Side-chain edits in a nanobody against a Methanocella transcriptional regulator

This site on a transcriptional regulator from Methanocella poses a problem of mixed chemistry. Its largely helical surface sets small hydrophobic side chains beside glutamates and polar groups, so a binder has to cover the greasy patches without leaving the polar ones short of partners. All structures and binding outcomes here are computed predictions, and none is measured in an assay.

Target sequence: MAEATVEELAGYVSGSVKRKQIVDVLNKNGSETFEALGKLTRTPRNMLEKVLKDMLEKGVIKKQNDAYALTENGVAVVNVLHSMR

Starting nanobody (VHH), the first lead: QVQLVESGGGLVQAGGSLRLSCAASGRTYIIITVGWFRQAPGKEREFVAAITTARGRTYYADSVKGRFTISRDNAKNTVYLQMNSLKPEDTAVYYCAATSKLGGDVRDPSTYSYWGQGTQVTVSS

The predicted pose of the binder on its target:
């Protein structure tokens, strides 16, 4: 876990349409509430809860108050994914 | 694979300034932290400064705070170390290092996977 690399985390994100969509929204908008993420990514509540929980555990996103945002690691992932296009 | 090339070392009088550059090439998009280390003869390699690529967060050894400034030019994949108020004890080979590791200690040389060849800085009294 402590030896994970940004390219490994980028693979985790890009391996899921929803994880990629969430990262893209947060990169563009900075932070979003759970309800806003659901609307912006068209993700049902139950699915969104599971995806966000996993992304929090992986350290891609953080929760501050009632909103989600990219961690520094999450921003680094965006840089990797952008360069791969 | 990432390659790092340092430049800007040289001979300077105490109280003077130098600016070191670290140019990265190759798979530069995987770099999340760039660090500067230095090693004087007979001593262990010592952390000097580091900067993160995502948000530009900076770290300094206590011995250089207020005198050295690390910065990054994202467009050129180049990190700089501005060294002011130089002292004879700053004399060393300065190494640039880079890592893609997420959880490593930026002050620990073992965190860094890619190393430059080093550039000599000599501060005369």
């Amino acid at each position: 876990m402590a030896e994970a690399t940004v390219e490994e985390l980028a693979g985790y994100v890009s391996g899921s349409v929803k994880r990629k969509q969430i990262v893209d929204v947060l990169n563009k908008n900075g932070s979003e509430t759970f309800e806003a993420l659901g609307k912006l990514t068209r993700t049902p509540r139950n699915m969104l809860e599971k995806v966000l929980k996993d992304m929090l555990e992986k350290g891609v996103i953080k929760k501050q108050n009632d909103a989600y945002a990219l961690t520094e690691n999450g921003v680094a992932v965006v840089n990797v994914l952008h360069s791969m296009r | 694979q990432v390659q790092l090339v340092e430049s800007g070392g040289g001979l300077v009088q105490a109280g003077g300034s130098l600016r070191l550059s670290c140019a990265a090439s190759g798979r530069t998009y995987i770099i999340i932290t760039v660090g500067w280390f230095r090693q004087a003869p007979g001593k262990e390699r010592e952390f000097v400064a580091a900067i993160t690529t995502a948000r530009g967060r900076t770290y300094y050894a206590d011995s250089v705070k207020g005198r050295f400034t690390i910065s990054r030019d994202n467009a050129k994949n180049t990190v700089y170390l501005q060294m002011n108020s130089l002292k004879p004890e700053d004399t060393a080979v300065y190494y640039c290092a880079a890592t893609s590791k997420l959880g490593g200690d930026v002050r620990d040389p073992s965190t860094y996977s890619y190393w430059g060849q080093g550039t000599q800085v000599t501060v005369s009294s």

Residues are numbered sequentially along each chain, not by an antibody scheme. Every edit is in the binder and is made on the current lead, the best design so far.

The first design combines A54Y and S100N. In CDR2, A54 rests on target E72, V75 and A76, while S100 in CDR3 hydrogen-bonds to target E7 and, backbone to backbone, to V6. Predicted binding is essentially unaltered, so neither edit is kept. Y54 trades E72 for N79, and N100 retains the serine's bonds while adding contact with T5. Binder R27 gains a salt bridge to E7, but binder R55 loses its backbone bond to E72, so gains and losses may cancel.

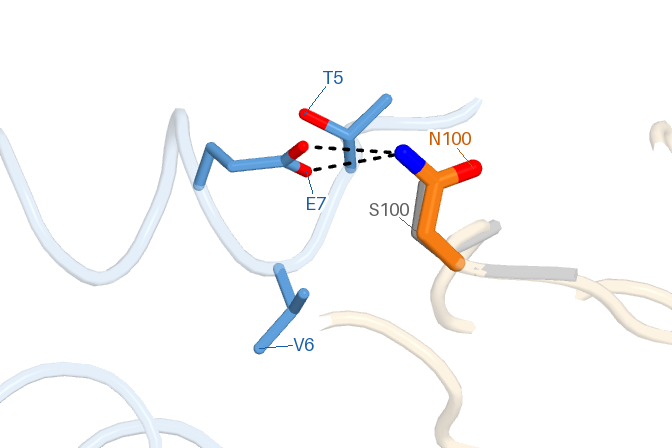
S100N beside target T5, V6 and E7, with the old side chain gray, the new one orange and target residues blue. Throughout, dashed lines are the polar contacts of just the one model drawn; the text goes by what most predictions agree on, which may be fewer bonds.

L102I alters a CDR3 leucine that nestles against target A4, T5, V6, L9 and N73 and forms a backbone hydrogen bond with A4. Judged against the current lead, the predicted hold is neither firmer nor looser, and leucine stays. Isoleucine keeps everything except the packing on A4, suggesting that a similar branched hydrocarbon serves about equally well.

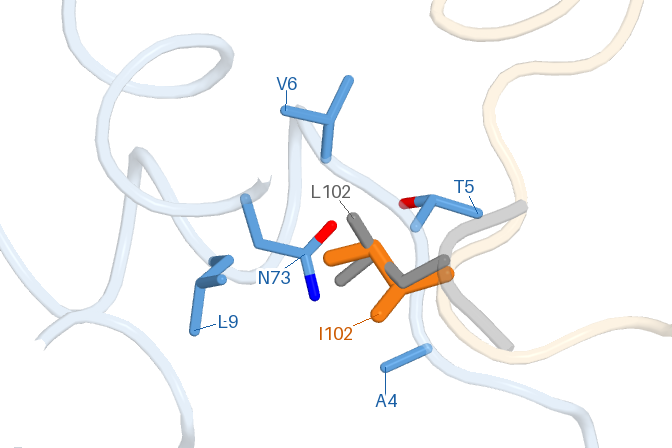
L102I with target A4, T5, V6, L9 and N73.

L102F puts an aromatic ring on the same largely nonpolar patch. The variant is expected to associate less readily than the current lead. F102 reaches target A76 but stops packing on A4, and binder S100 loses its bond to E7 as the R27 salt bridge appears. The ring may be too bulky to settle as leucine does.

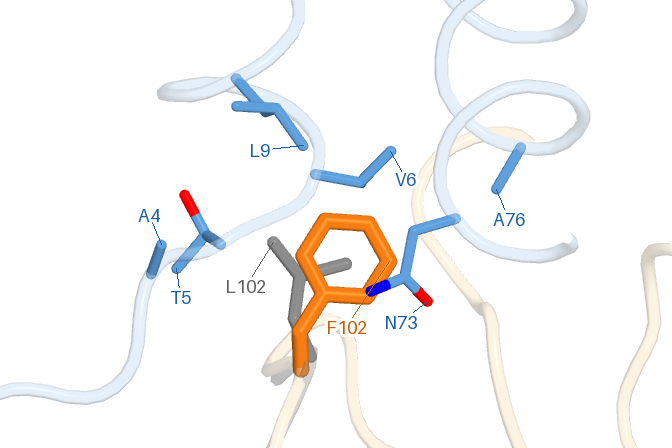
L102F with target A4, T5, V6, L9, N73 and A76.

S100N is next tested alone, replacing the serine bonded to target V6 and E7. Predicted binding improves, and this design becomes the current lead. Asparagine preserves both bonds and lies against T5, while binder R27 pairs with E7. The slightly longer polar side chain probably fits more closely, and A54Y appears to have offset this benefit earlier.

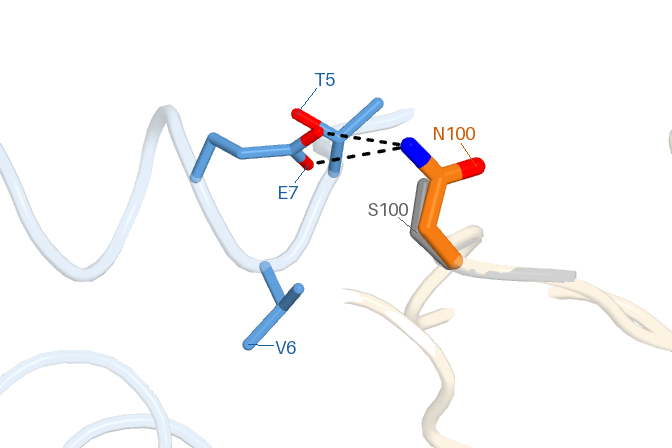
S100N with target T5, V6 and E7.

L102M exchanges the leucine on the target patch around V6 and L9 for an unbranched chain. The modelled hold is looser than the current lead's. Methionine touches the same residues, so the contacts do not explain the loss, although its flexibility may make it costlier to fix in place.

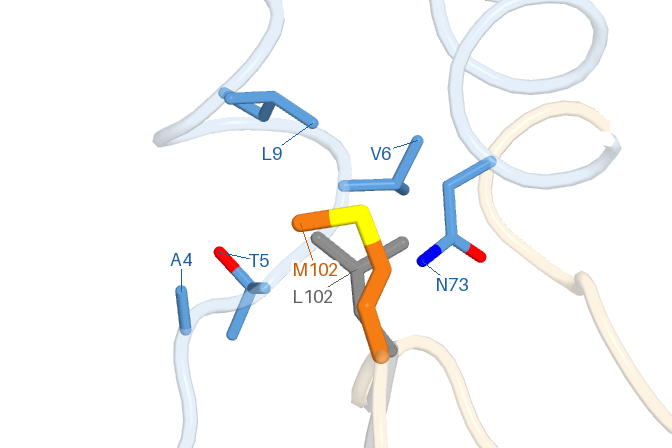
L102M with target A4, T5, V6, L9 and N73.

L102N sets a polar amide, close to leucine in size, against that patch. The variant is predicted to associate far less readily, and no reliable bound arrangement emerges. Its contacts are therefore unknown, but burying an amide against target V6 and L9 would plausibly cost hydration with little in return.

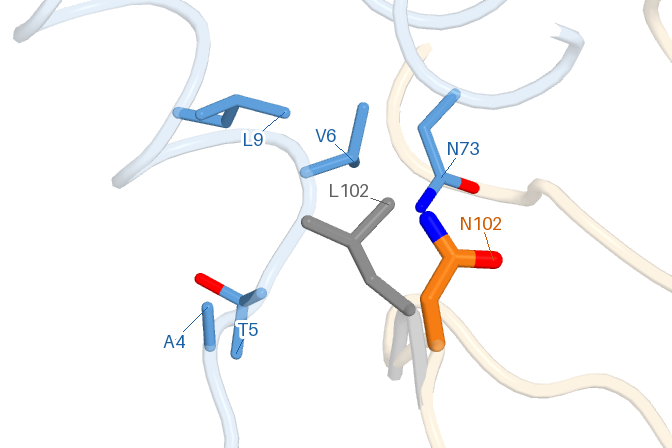
L102N laid onto the lead's pose, with target A4, T5, V6, L9 and N73.

I30L changes a CDR1 isoleucine that leans on target E7. Computed binding is impaired, and the edit is dropped. Leucine still touches E7, so the contacts give no clear cause. Isoleucine's branch next to the backbone may help to shape the loop.

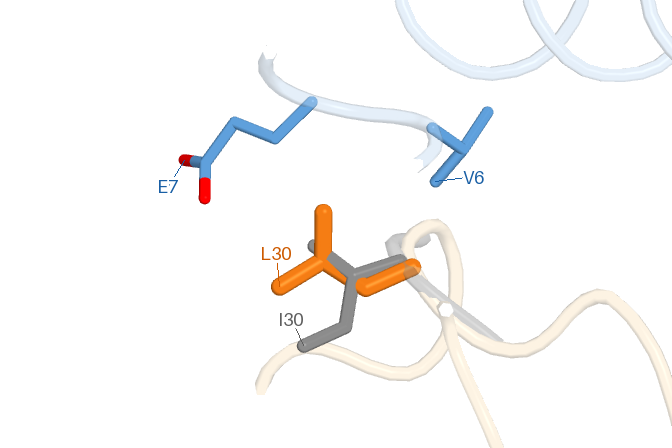
I30L with target V6 and E7.

Y29F removes the hydroxyl from a CDR1 tyrosine that, in the current lead, lies on target S83 and M84. The predicted hold is about as firm as before, and tyrosine is retained. F29 meets only S83, which suggests that neither the hydroxyl nor the M84 contact contributes much.

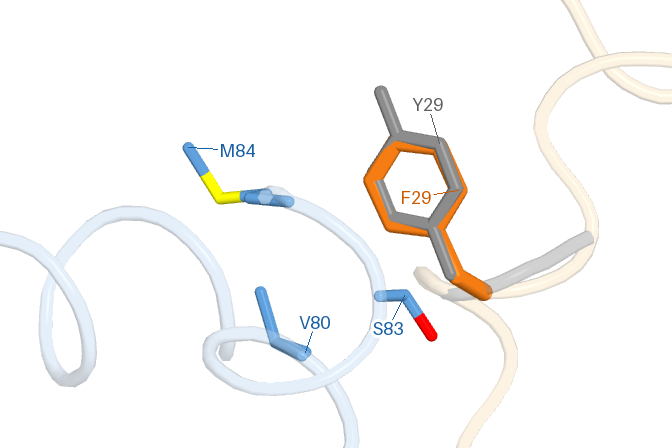
Y29F with target V80, S83 and M84.

I30Q replaces the isoleucine resting on target E7 with a polar side chain. This variant is expected to associate less readily than the current lead. Glutamine lies against E7 without gaining a hydrogen bond. As with leucine, contact alone seems insufficient, again pointing to isoleucine's particular shape.

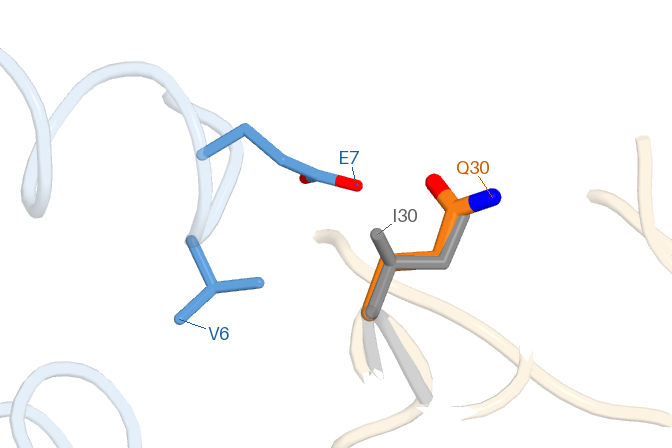
I30Q with target V6 and E7.

R27K swaps one positive residue for another in CDR1, where arginine forms the salt bridge to target E7. Predicted binding is about unchanged, so arginine stays. Lysine makes no persistent contact with the target. The bridge thus appears dispensable and is unlikely to account for the benefit of S100N.

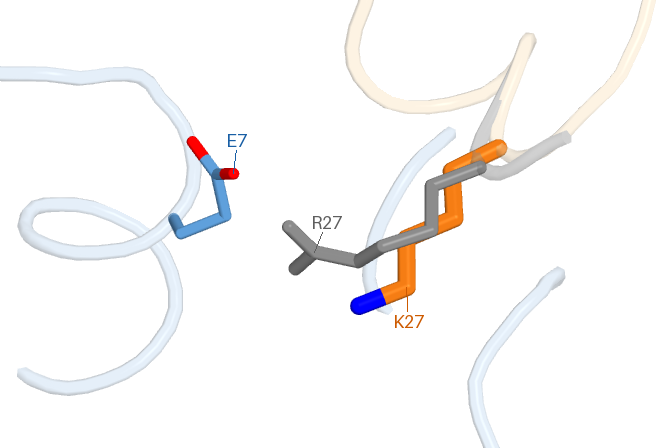
R27K with target E7.

N100W introduces a large ring system where asparagine touches target T5 and bonds to V6 and E7. Against the current lead, the modelled hold is far looser, and the binder cannot be placed with confidence. Tryptophan is probably too large for a position whose backbone must come close to V6.

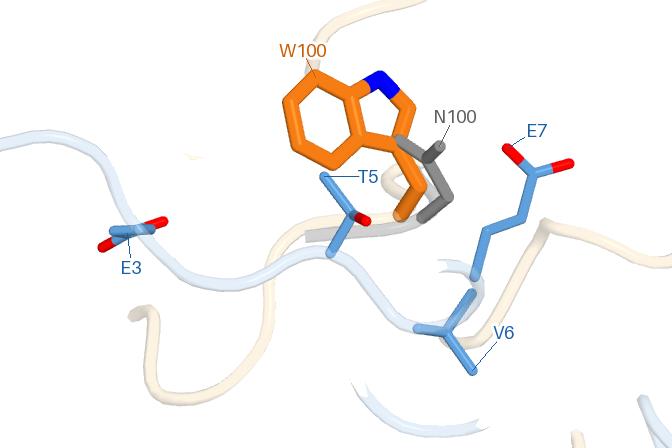
N100W with target E3, T5, V6 and E7.

T52F replaces a CDR2 threonine that both touches and hydrogen-bonds to target E72. The variant is predicted to associate much less readily. Phenylalanine still meets E72 but cannot supply the bond, and binder A54 loses contact with A76. The ring likely deprives the carboxylate of a partner and displaces the loop.

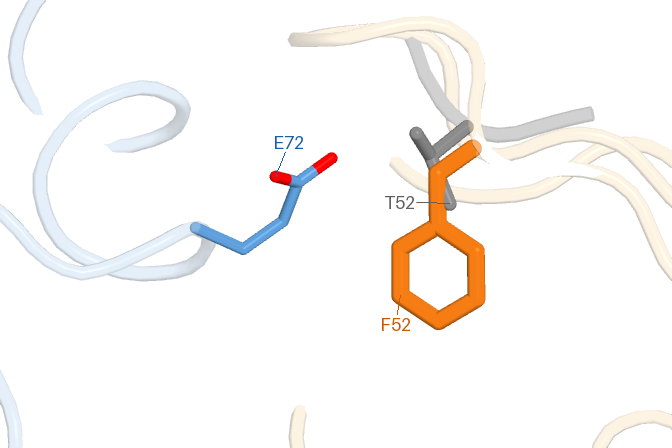
T52F with target E72.

L102F returns, now alongside N100, again replacing the leucine on target A4, T5, V6, L9 and N73. Computed binding is impaired relative to the current lead. The ring once more trades packing on A4 for A76, this time with no bond to E7 lost, which supports poor local fit as the cause.

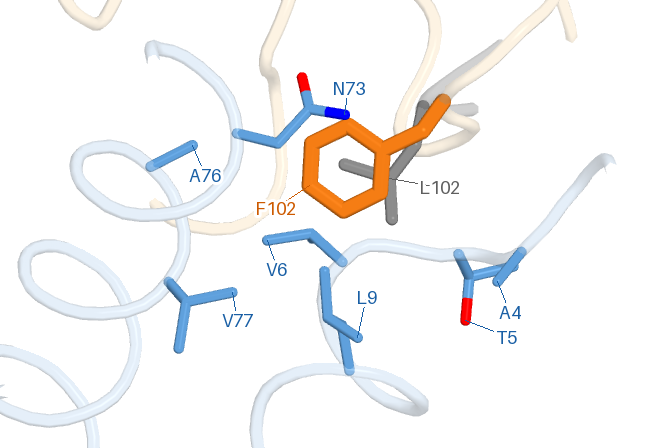
L102F with target A4, T5, V6, L9, N73, A76 and V77.

G103N adds a side chain at a CDR3 glycine that has no lasting contact with the target. The predicted hold is firmer, and the variant becomes the current lead. N103 hydrogen-bonds to target N73. Amides can both donate and accept such bonds, and this pairing probably secures the loop beside L102.

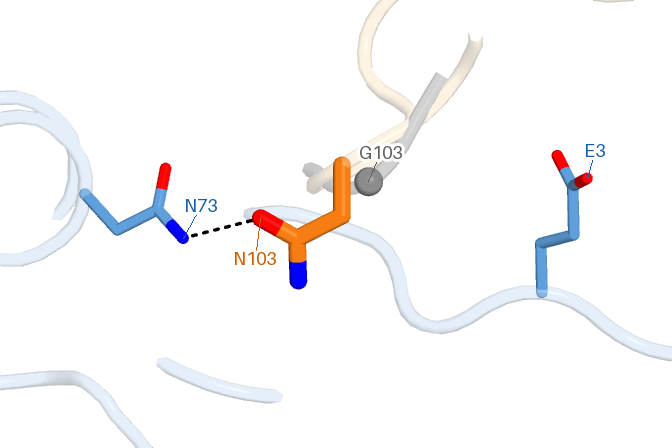
G103N with target E3 and N73.

R55K and R57E are made together in CDR2. R55 lies on target E72, bonds to it through the backbone, hydrogen-bonds to the L70 backbone and sits near the like-charged K62, while R57 only grazes E72. The variant is expected to associate far less readily than the current lead. K55 keeps the E72 contacts but loses the L70 bond, and E57 brings negative charge close to E72. Repulsion is a plausible cause, though the two edits are not separated.

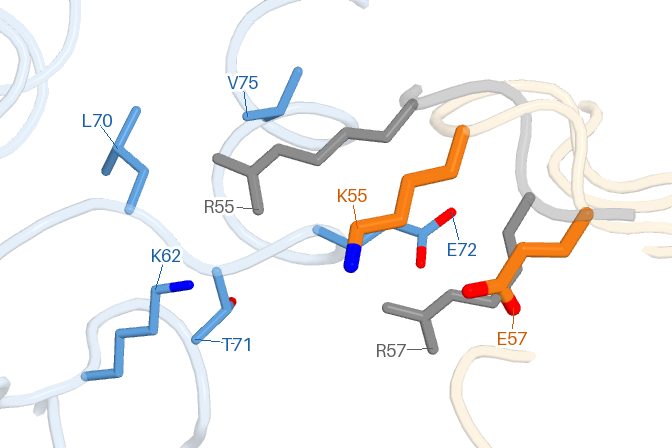
R55K and R57E with target K62, L70, T71, E72 and V75.

The next design pairs I32V, which shortens a CDR1 residue touching target V6, with R55F, which replaces the arginine contacting L70 and E72 near K62. Predicted binding improves, and both edits pass into the current lead. V32 still meets V6. F55 gives up the L70 bond but keeps the backbone bond to E72 and spreads over T71, E72 and V75. Broader packing and the removal of charge near K62 may help, but neither edit can be credited alone.

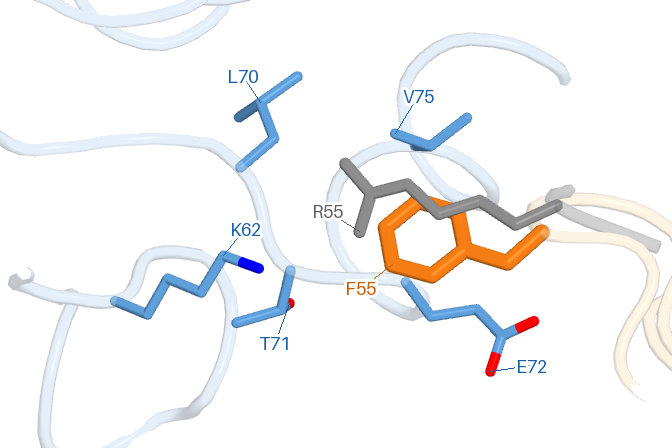
R55F with target K62, L70, T71, E72 and V75.

F55H substitutes a smaller, more polar ring for the one covering target T71, E72 and V75. Judged against the current lead, the predicted hold is looser. Histidine retains the E72 contacts but no longer reaches T71 or V75, suggesting that nonpolar coverage of these residues matters.

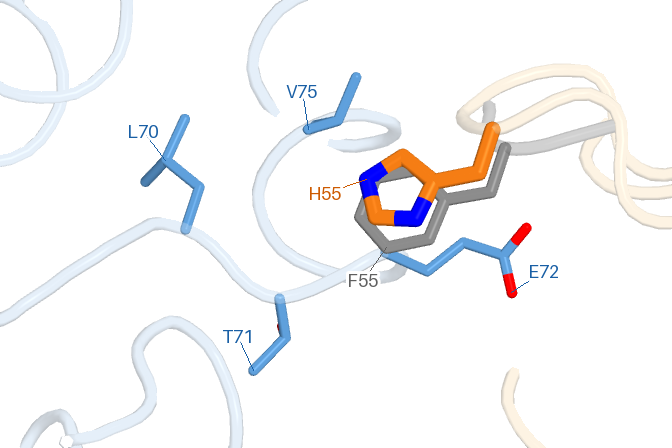
F55H with target L70, T71, E72 and V75.

I30S and N100L together change the isoleucine lying on target E7 and the asparagine that engages T5, V6 and E7. The variant is modelled to associate less readily and is not kept. S30 stays against E7 and gains a hydrogen bond to it, whereas L100 retains only the backbone bond to V6. Either edit could be responsible, and the new bond evidently does not compensate.

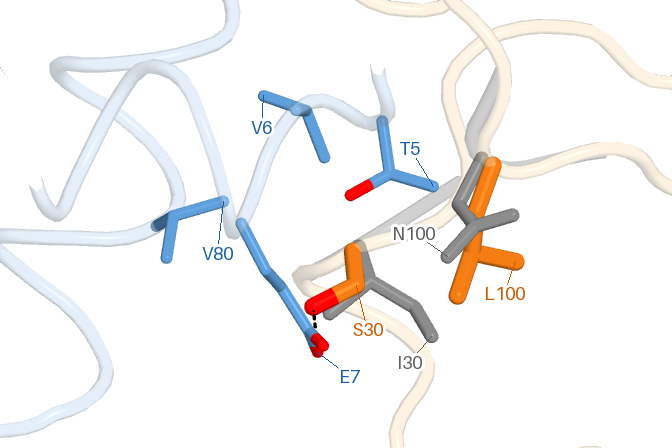
I30S and N100L with target T5, V6, E7 and V80.

V32G removes the side chain that rests on target V6. Computed binding is severely impaired, and valine stays. Glycine makes no steady contact with the target, probably leaving a gap beside V6 and loosening CDR1.

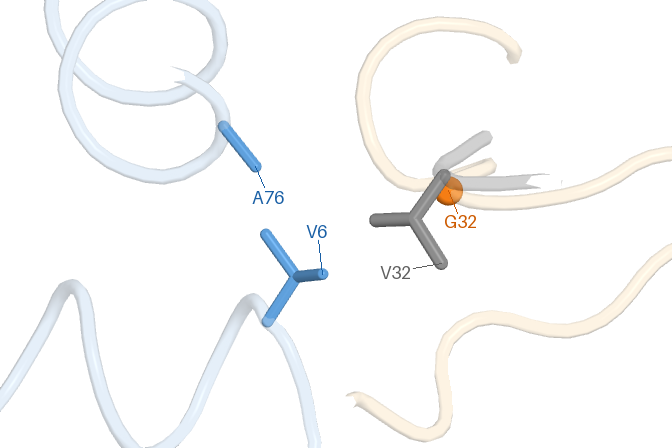
V32G with target V6 and A76.

The best design overall carries I32V, R55F, S100N and G103N. Its predicted binding is far better than that of the starting nanobody, and its interface is modelled with confidence.

Final sequence: QVQLVESGGGLVQAGGSLRLSCAASGRTYIIVTVGWFRQAPGKEREFVAAITTAFGRTYYADSVKGRFTISRDNAKNTVYLQMNSLKPEDTAVYYCAATNKLNGDVRDPSTYSYWGQGTQVTVSS

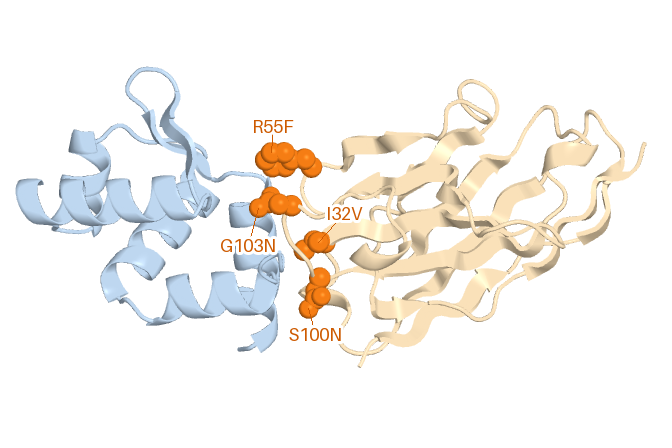
The final complex, with the target pale blue, the binder pale orange and the side chains that differ from the start shown as orange spheres.

Around the target's first helix, the predictions favor closely sized hydrocarbons on the binder: leucine or isoleucine at 102 against V6 and L9, valine or isoleucine at 32 against V6, and isoleucine at 30 against E7. Backbone bonds from binder positions 100 and 102 to target V6 and A4 align CDR3, with asparagine favored at 100 for T5 and E7 and at 103 for N73.

Around target E72, they favor a small hydrogen-bonding residue at binder position 52 and a nonpolar ring at 55 that covers T71 and V75. Alanine suffices at 54, and R57 forms a salt bridge with E72 in the final model. Binder positions 27 and 29 tolerate conservative edits. The predictions argue against large rings at 52, 100 or 102, methionine or a polar amide at 102, loss of the side chain at 32 and, less certainly, negative charge at 57.